Target, an HMA domain-containing protein from an unclassified Maribacter: MSNSILRQDVVEKNTSIEHNQRTSTAIVGIDGMACQEGCADKIGLNLQNTPGVIAAEVSYEKKEALVKFNPEVVSIAELESVITSTKVKTYVYSINSITIKE

Starting binder, a 126-residue nanobody: EVQLVESGGGLVQPGGSLRLSCAASGRTSDISQMAWFRQAPGQEREFVAGILVKSGTPLYADSVRGRFTNSRDNSKNTLYLQMNSLRAEDTAVYYCAALPDSRYNIYNYRKGEIYWGQGTLVTVSS

Co-folded model of the target and the binder:
């Protein structure tokens, strides 16, 4: 008797847990970065602090950001805005393209 | 209402090129994103390329990155897809899509309103 009640509770919890996270990955081409430490790292920090972003890596050498995010929480247009609105001195950041990974 | 009309499809050999066009008419001022999707027989419709209307930023599926170029005319009513280095797996009906709500995009377009064209067939075959 207690086993059947526990099984129902476990099924409901598992169902709720599996509902939670859809993740997507974008590769964002960024123009205007001058170095890793000043530009790329600042953009990365701002992305990482954005609700819905799970992980972000920004590379000056590759001129791109790799962003893992929950598309139910943050849109690609919002990710674009975070990058282009990042303030470092007088640098201007723009996005040349975005590649969608699965 | 928005109407989308695709053109430019056809038969081309592997390695060849085609340019697709999507002419939009009607209430186009509210469109936030435009995109190309494709559907091969027996497959689900899949994203190919898109554009954020406000910024002009192009978006690409990984499978077409570097081979396809998405652009929009200065008229703002026509979306183009330049397809280079075509492969047999690119064979599909290509659909133009317009998304009026910026909260929805290629990941969750099924949850929101979306306008579709009738499609244009691209066949890559020797």
């Amino acid at each position: 008797m207690s086993n059947s009640i526990l099984r129902q509770d476990v099924v409901e919890k598992n169902t709720s847990i599996e509902h939670n996270q859809r993740t997507s990955t974008a590769i964002v081409g960024i123009d205007g970065m001058a170095c890793q430490e000043g530009c790329a790292d600042k953009i990365g920090l701002n992305l990482q602090n954005t609700p819905g972003v799970i992980a972000a890596e920004v590379s000056y050498e590759k001129k791109e950001a790799l962003v893992k995010f929950n598309p139910e929480v943050v849109s690609i247009a919002e990710l674009e805005s975070v990058i282009t609105s990042t303030k470092v001195k007088t640098y201007v950041y723009s996005i040349n393209s975005i590649t969608i990974k699965e | 209402e928005v109407q989308l009309v695709e053109s430019g499809g056809g038969l081309v050999q592997p390695g060849g090129s085609l340019r697709l066009s999507c002419a939009a008419s009607g209430r186009t001022s509210d469109i936030s994103q435009m995109a190309w999707f494709r559907q091969a027989p027996g497959q689900e419709r899949e994203f190919v390329a898109g554009i954020l209307v406000k910024s002009g930023t192009p978006l690409y599926a990984d499978s077409v990155r570097g081979r396809f170029t998405n652009s929009r005319d200065n008229s703002k009513n026509t979306l183009y897809l330049q397809m280079n280095s075509l492969r047999a797996e690119d064979t599909a009906v290509y659909y133009c899509a317009a998304l009026p709500d910026s909260r929805y995009n290629i990941y969750n377009y099924r949850k929101g309103e979306i306008y579709w064209g009738q499609g244009t067939l691209v066949t890559v075959s020797s």

The site combined a target strand (Ile95 to Lys101), a helix (Ile76, Glu80) and neighbouring residues including Phe69 and Pro71. Binder Pro58, Tyr60 and Asp62 formed backbone hydrogen bonds along the strand, while CDR3 lay against target Ile76 and Ile100. Nothing here was measured; every structure and outcome was predicted.

Numbering runs sequentially along each chain, without an antibody scheme. Each step altered the best binder so far, called the reference.

## Step 1: Thr57 and Tyr104

T57V changed a CDR2 threonine that hydrogen-bonded to target Glu80 and packed against Ile95, Ser97 and Ile98. Y104I changed a CDR3 residue without steady contact. The variant was predicted to bind much like the reference, which stayed. Valine, shaped like threonine, kept the packing but lost the hydrogen bond; a new salt bridge from binder Arg103 to target Glu78 may have compensated.

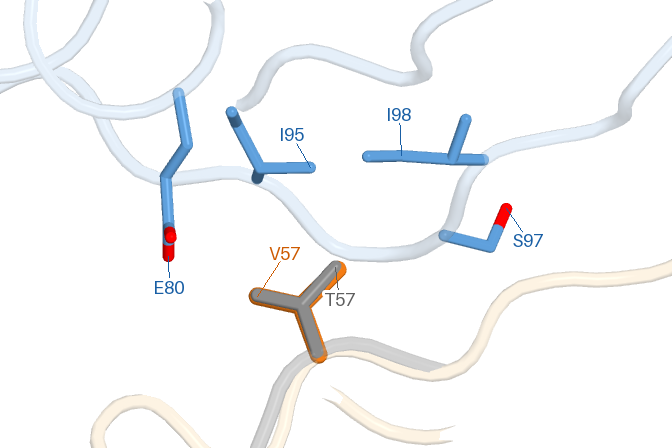
T57V beside target Glu80, Ile95, Ser97 and Ile98, with the old side chain gray, the new one orange and target residues blue. In every panel, a dashed line is a polar contact in that particular model; the description keeps to bonds found in a majority of the models.

## Step 2: Tyr107

Y107L replaced a CDR3 ring resting against target Ser24, Phe69, Pro71, Ile76 and Ile100. The predicted verdict was a gain, and this became the reference. Leucine kept only the two isoleucines, and binder Ile106 left target Ile100. However, binder Leu52 reached target Ile76, and binder Asn105 engaged target Ser75 and the Val74 backbone. The smaller side chain probably let the loops settle closer.

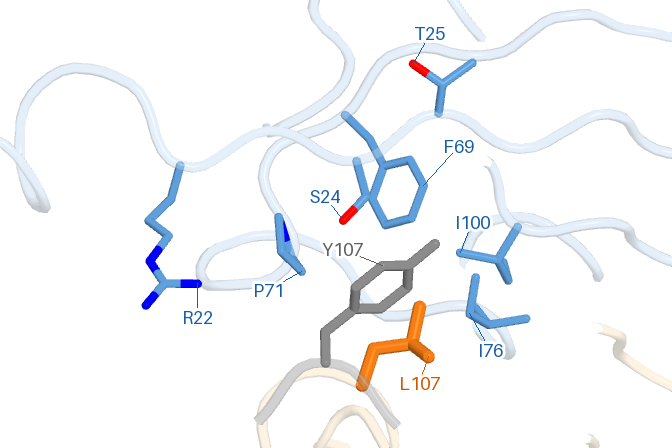
Y107L with target Ser24, Phe69, Pro71, Ile76 and Ile100.

## Step 3: Ser102

S102P altered a CDR3 serine that grazed target Ser75 and Ala77. With it installed, the binder was computed to be equivalent, so the reference stood. Proline only brushed target Ser75. Binder Leu107 gained target Phe69 and Pro71 while Asn105 lost its recent contacts, perhaps an even trade.

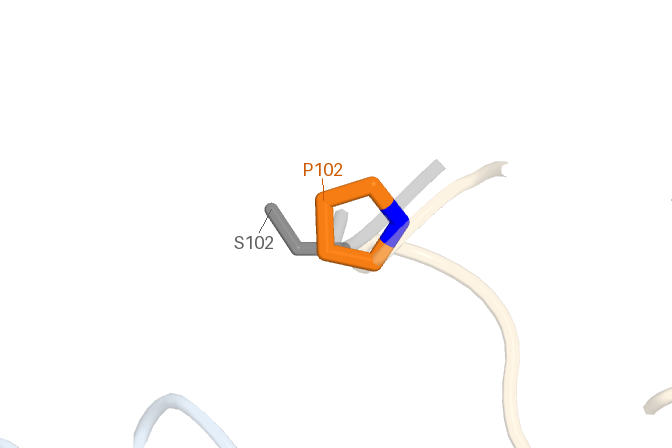
S102P, with no target residue close enough to draw.

## Step 4: Ser102 and Leu107

S102N changed that same serine, and L107I the leucine lying against target Ile76 and Ile100. This variant was the stronger predicted binder and became the reference. Isoleucine kept both partners, the Asn102 backbone hydrogen-bonded to target Ser75, and binder Leu59 reached target Ile98. A snugger fit seemed likely, though neither substitution could be credited alone.

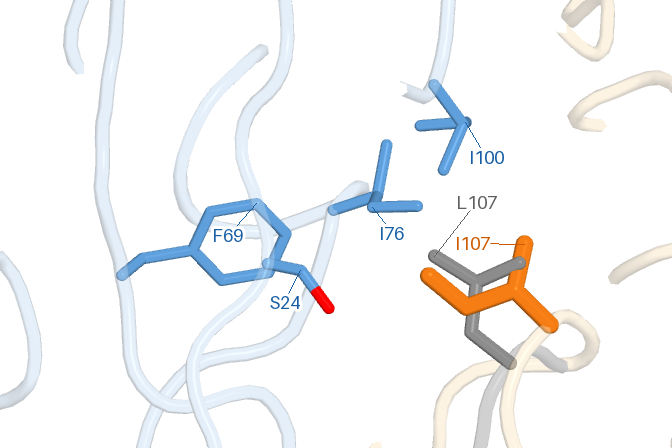
L107I with target Ser24, Phe69, Ile76 and Ile100.

## Step 5: Asn108

N108Q lengthened a CDR3 side chain that skimmed target Arg22 and Glu72. It was expected to bind about as tightly as the reference, which remained. Glutamine reached target Pro71, apparently too peripheral a contact to matter.

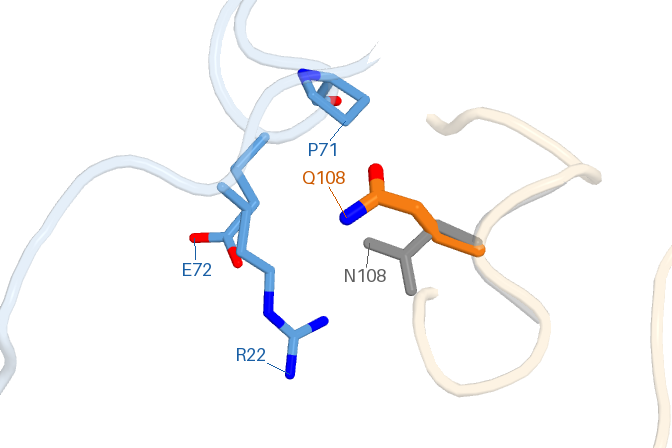
N108Q near target Arg22, Pro71 and Glu72.

## Step 6: Pro58 and Ile107

P58Y replaced the CDR2 proline that packed against target Ser97 and bonded backbone to backbone with Ile98. I107F replaced the isoleucine touching target Ile76 and Ile100. The computed verdict was a large loss, and both were discarded. Tyr58 kept the bond but lost the packing. Phe107 regained the original tyrosine's contacts, while binder Leu52, Asn102 and Asn105 each lost one. Either ring could have disturbed the fit.

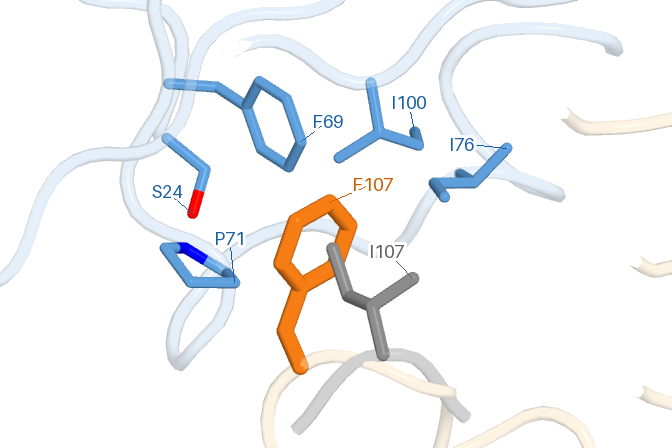
I107F with target Ser24, Phe69, Pro71, Ile76 and Ile100.

## Step 7: Ile107

I107F alone again replaced the side chain against target Ile76 and Ile100. The result was modelled as an inferior binder and dropped. The ring added target Ser24, Phe69 and Pro71, but binder Asn105 lost its hold on target Pro71, Val74 and Ser75. Aromatic bulk probably propped the loop away. The steeper fall in step 6 suggested that P58Y had also cost something.

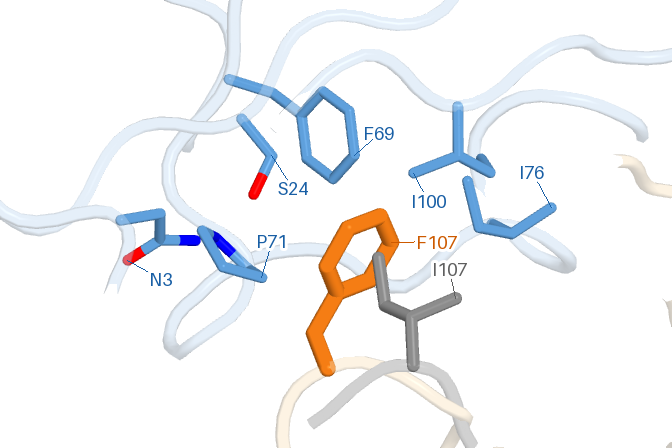
I107F with target Ser24, Phe69, Pro71, Ile76 and Ile100.

## Step 8: Thr57 and Leu59

T57S trimmed the threonine between target Glu80 and the strand; L59E replaced a CDR2 leucine packed against target Ile76 and Ile98. The variant was far weaker in prediction and was rejected. No reliable binding arrangement emerged. Burying a charge among isoleucines is usually costly, although losing threonine's methyl group may have contributed.

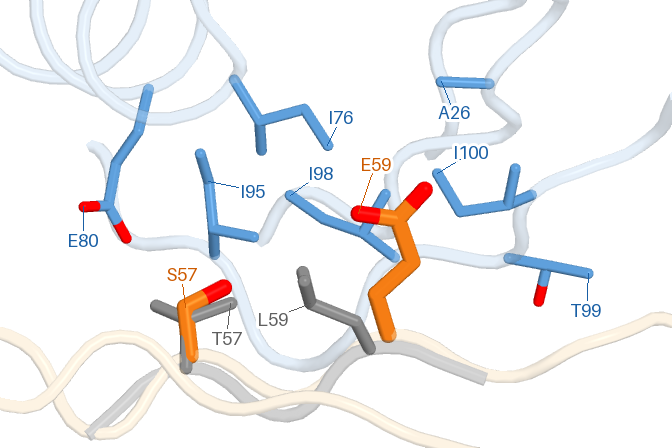
T57S and L59E laid onto the earlier pose, near target Ile76, Glu80, Ile95 and Ile98.

## Step 9: Asp30

D30S removed a CDR1 charge with no lasting target contact. Predicted binding matched the reference, which was kept. Serine made no steady contact either, presumably lying outside the interface.

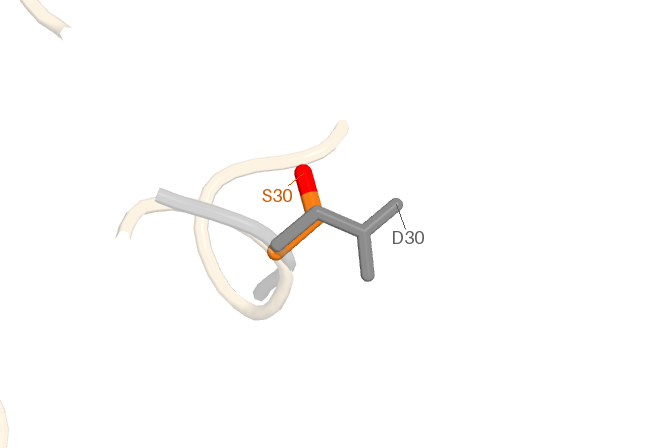
D30S, with no target residue within drawing range.

## Step 10: Thr57 and Ile107

T57M changed the threonine bonded to target Glu80, and I107L the isoleucine against target Ile76 and Ile100. The predicted verdict was a heavy loss, leaving the reference unchanged. Methionine packed against target Glu80 without a hydrogen bond and lost Ser97. Binder Leu107 and Leu52 both left target Ile76. The long methionine may have displaced the binder, but its effect was not isolated.

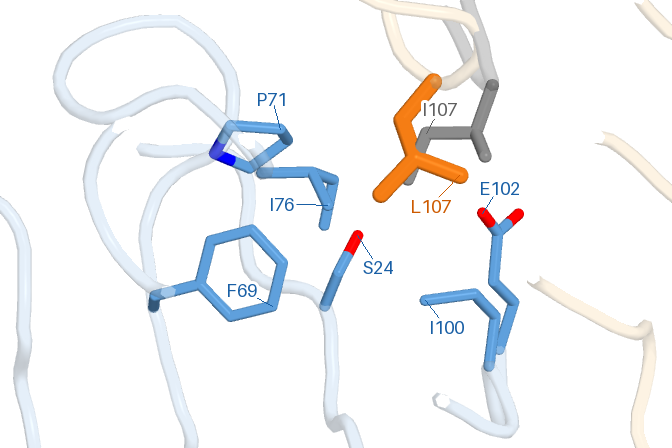
I107L with target Phe69, Pro71, Ile76 and Ile100.

## Step 11: Asn102

N102P changed the residue whose backbone bonded to target Ser75. With proline installed, the modelled binder was comparable, and the reference held. The bond survived, plausibly through the carbonyl, since proline has no backbone NH.

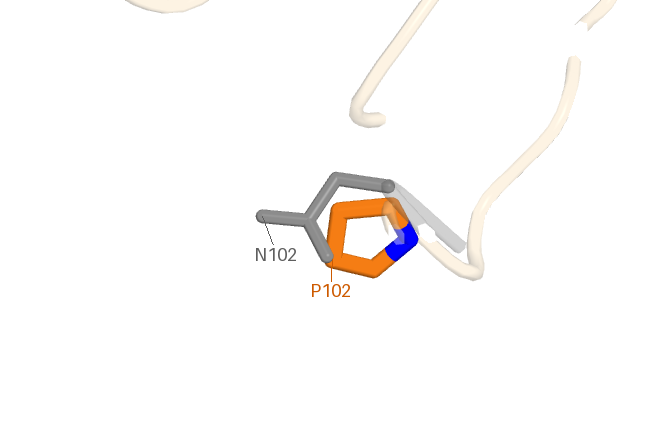
N102P, with no target residue near enough to show.

## Step 12: Lys54

K54S shortened a CDR2 lysine lacking steady target contact. The variant was predicted to be neither stronger nor weaker and was set aside. The binder shifted on the target, but serine found no partner, suggesting this side chain mattered little.

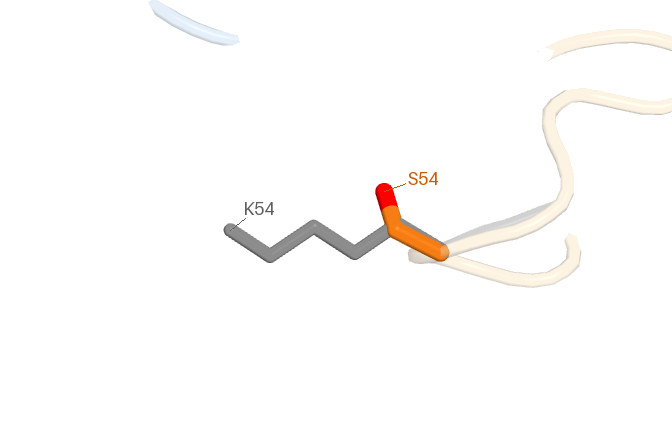
K54S, with the old binder laid onto the new pose and no target residue close enough to draw.

## Step 13: Pro58

P58N replaced the proline lying along target Ser97 and Ile98. It was predicted to bind more loosely and was not kept. The backbone bond to target Ile98 persisted, but binder residues 57 and 58 both lost target Ser97. Proline probably supplied both a packing surface and a rigid backbone.

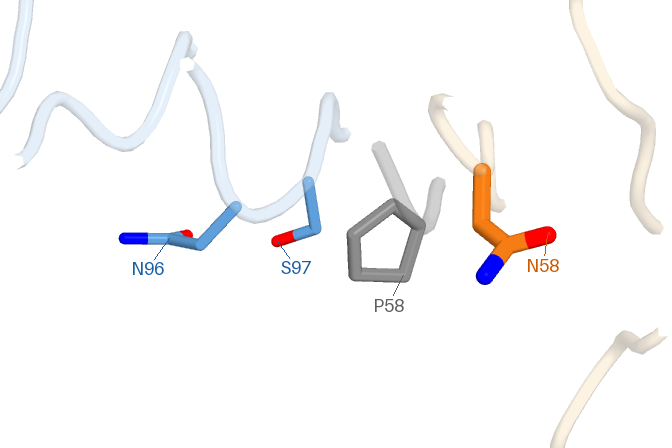
P58N beside target Asn96 and Ser97.

## Step 14: Asn108

N108R put a positive charge where asparagine had grazed target Arg22 and Glu72. The computed verdict was neutral, so the reference stayed. Arginine formed a salt bridge with target Glu72, hydrogen-bonded to Ser24 and packed against Pro71 and Arg22. Repulsion from that target arginine may have cancelled the benefit.

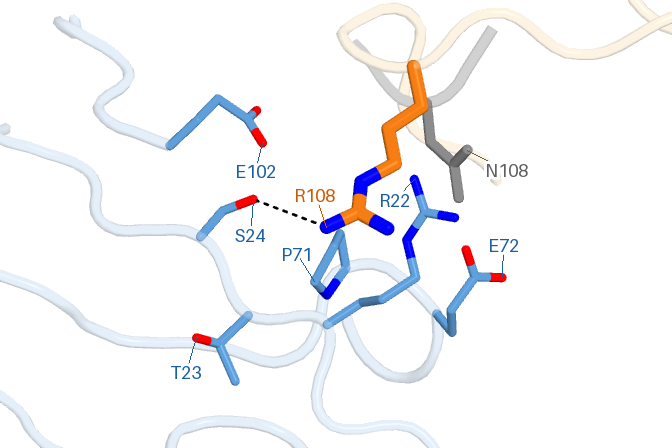
N108R with target Arg22, Ser24, Pro71 and Glu72.

## Step 15: Thr57 and Arg103

T57W replaced the threonine against target Glu80 and the strand; R103Q neutralized a CDR3 arginine that brushed target Ser75. With both installed, the binder was predicted to be far inferior and was discarded. The complex could not be modelled confidently. Tryptophan may have been too large, though R103Q was never tested separately.

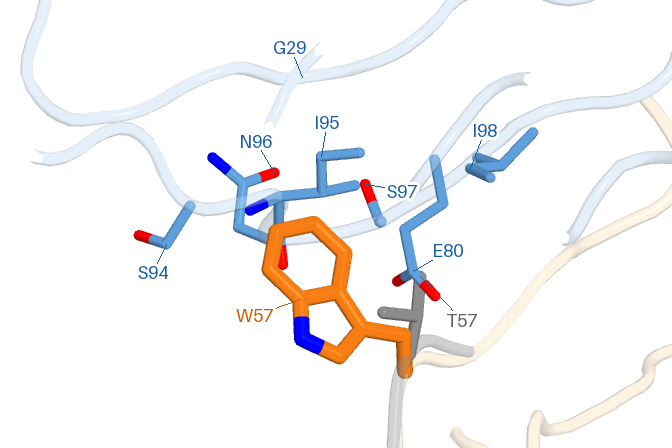
T57W laid onto the earlier pose, near target Glu80, Ile95, Ser97 and Ile98.

## Step 16: Asn102

N102A cut back the residue bonded to target Ser75. The variant was computed to equal the reference, which remained. Alanine preserved the backbone bond, so asparagine's side chain appeared dispensable. This hinted that L107I had mattered more in step 4.

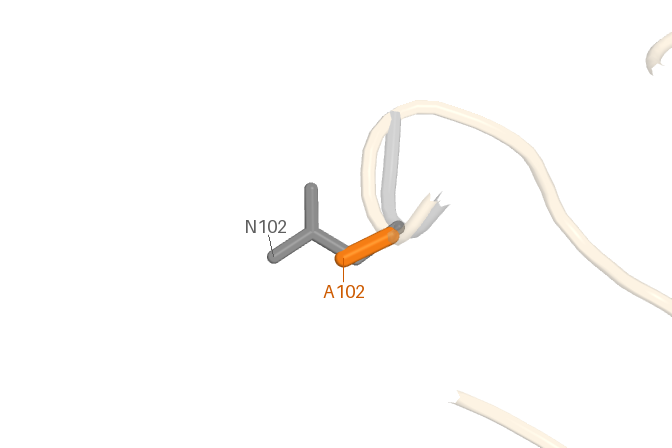
N102A, with no target residue close enough to draw.

## Step 17: Ile107

I107V shortened the side chain against target Ile76 and Ile100. It was expected to bind just like the reference and was not adopted. Valine retained both partners, and binder Asn105 packed against target Ile76 as Leu52 withdrew. A compact, branched side chain apparently sufficed.

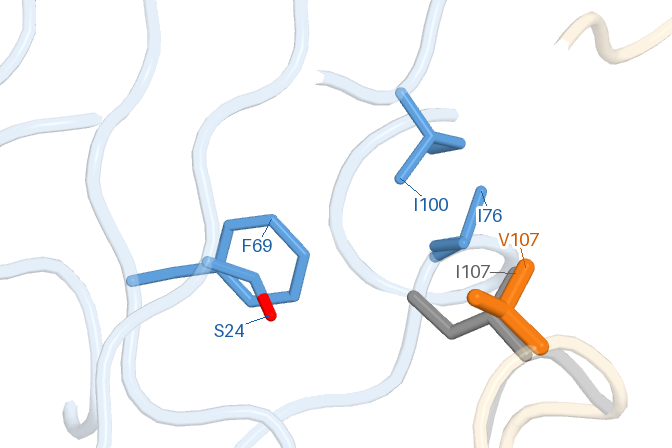
I107V with target Ser24, Phe69, Ile76 and Ile100.

## Step 18: Pro58 and Asn105

P58A changed the proline against target Ser97. N105T changed a CDR3 asparagine that hydrogen-bonded to the target backbone at Pro71, Val74 and Ile76 and packed against Ser75. The predicted verdict was a large loss, and the reference stood. Threonine kept only the packing, Ala58 lost target Ser97, and binder Ile107 left target Ile76. Asparagine's amide, which both donates and accepts hydrogen bonds, was probably missed, but proline's removal may have shared the blame.

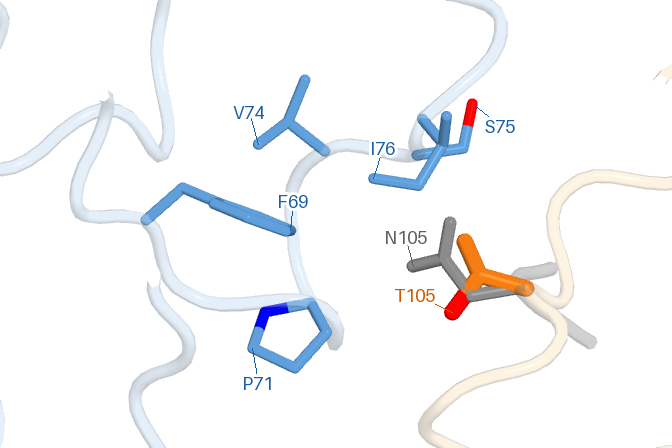
N105T with target Pro71, Val74, Ser75 and Ile76.

## Step 19: Thr57 and Tyr104

T57V again changed the threonine bonded to target Glu80, while Y104G removed a ring that skimmed target Ser75. With these installed, the modelled binder was equivalent, and the reference stayed. Valine kept its strand packing without the hydrogen bond, although binder Leu59 and Asn102 each lost a contact. Shape seemed more important than the hydroxyl at position 57.

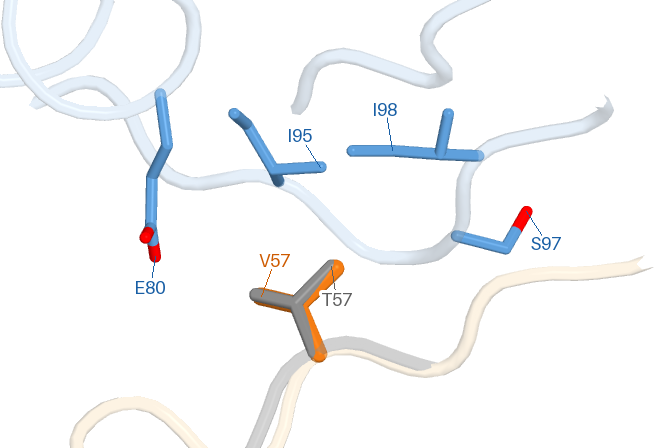
T57V with target Glu80, Ile95, Ser97 and Ile98.

## What the target wanted

The best design came from step 4 and carried S102N and Y107I relative to the start: EVQLVESGGGLVQPGGSLRLSCAASGRTSDISQMAWFRQAPGQEREFVAGILVKSGTPLYADSVRGRFTNSRDNSKNTLYLQMNSLRAEDTAVYYCAALPDNRYNIINYRKGEIYWGQGTLVTVSS

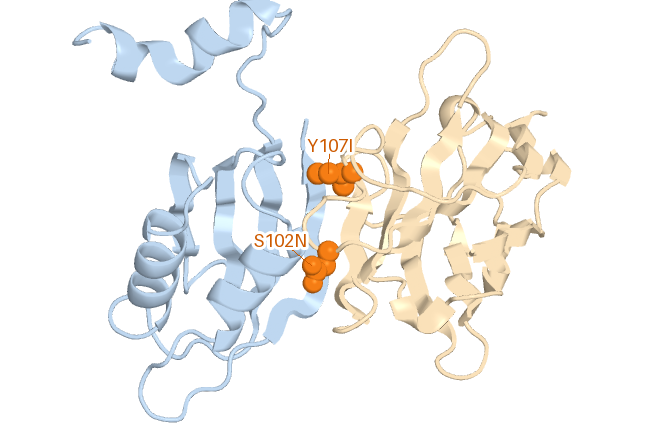
The final complex, with the target pale blue, the binder pale orange and the changed side chains as orange spheres.

The predictions favored backbone pairing along the target strand through binder Pro58, Tyr60 and Asp62, with proline preferred at 58. Position 57 suited a small branched residue, threonine or valine. Binder Phe47, Leu52 and Leu59 covered target isoleucines, and position 107 did best with isoleucine or valine. Binder Asn105 appeared to anchor CDR3 to the target backbone, while positions 30, 54, 102, 104 and 108 tolerated the changes tried.

The predictions argued against aromatic rings at 107 and against replacing Pro58. Less certainly, because these came paired with other substitutions, they disfavored serine or bulky residues at 57, a charge at 59 and losing Asn105. Extra contacts at one position did not improve predicted binding when its neighbours lost their own.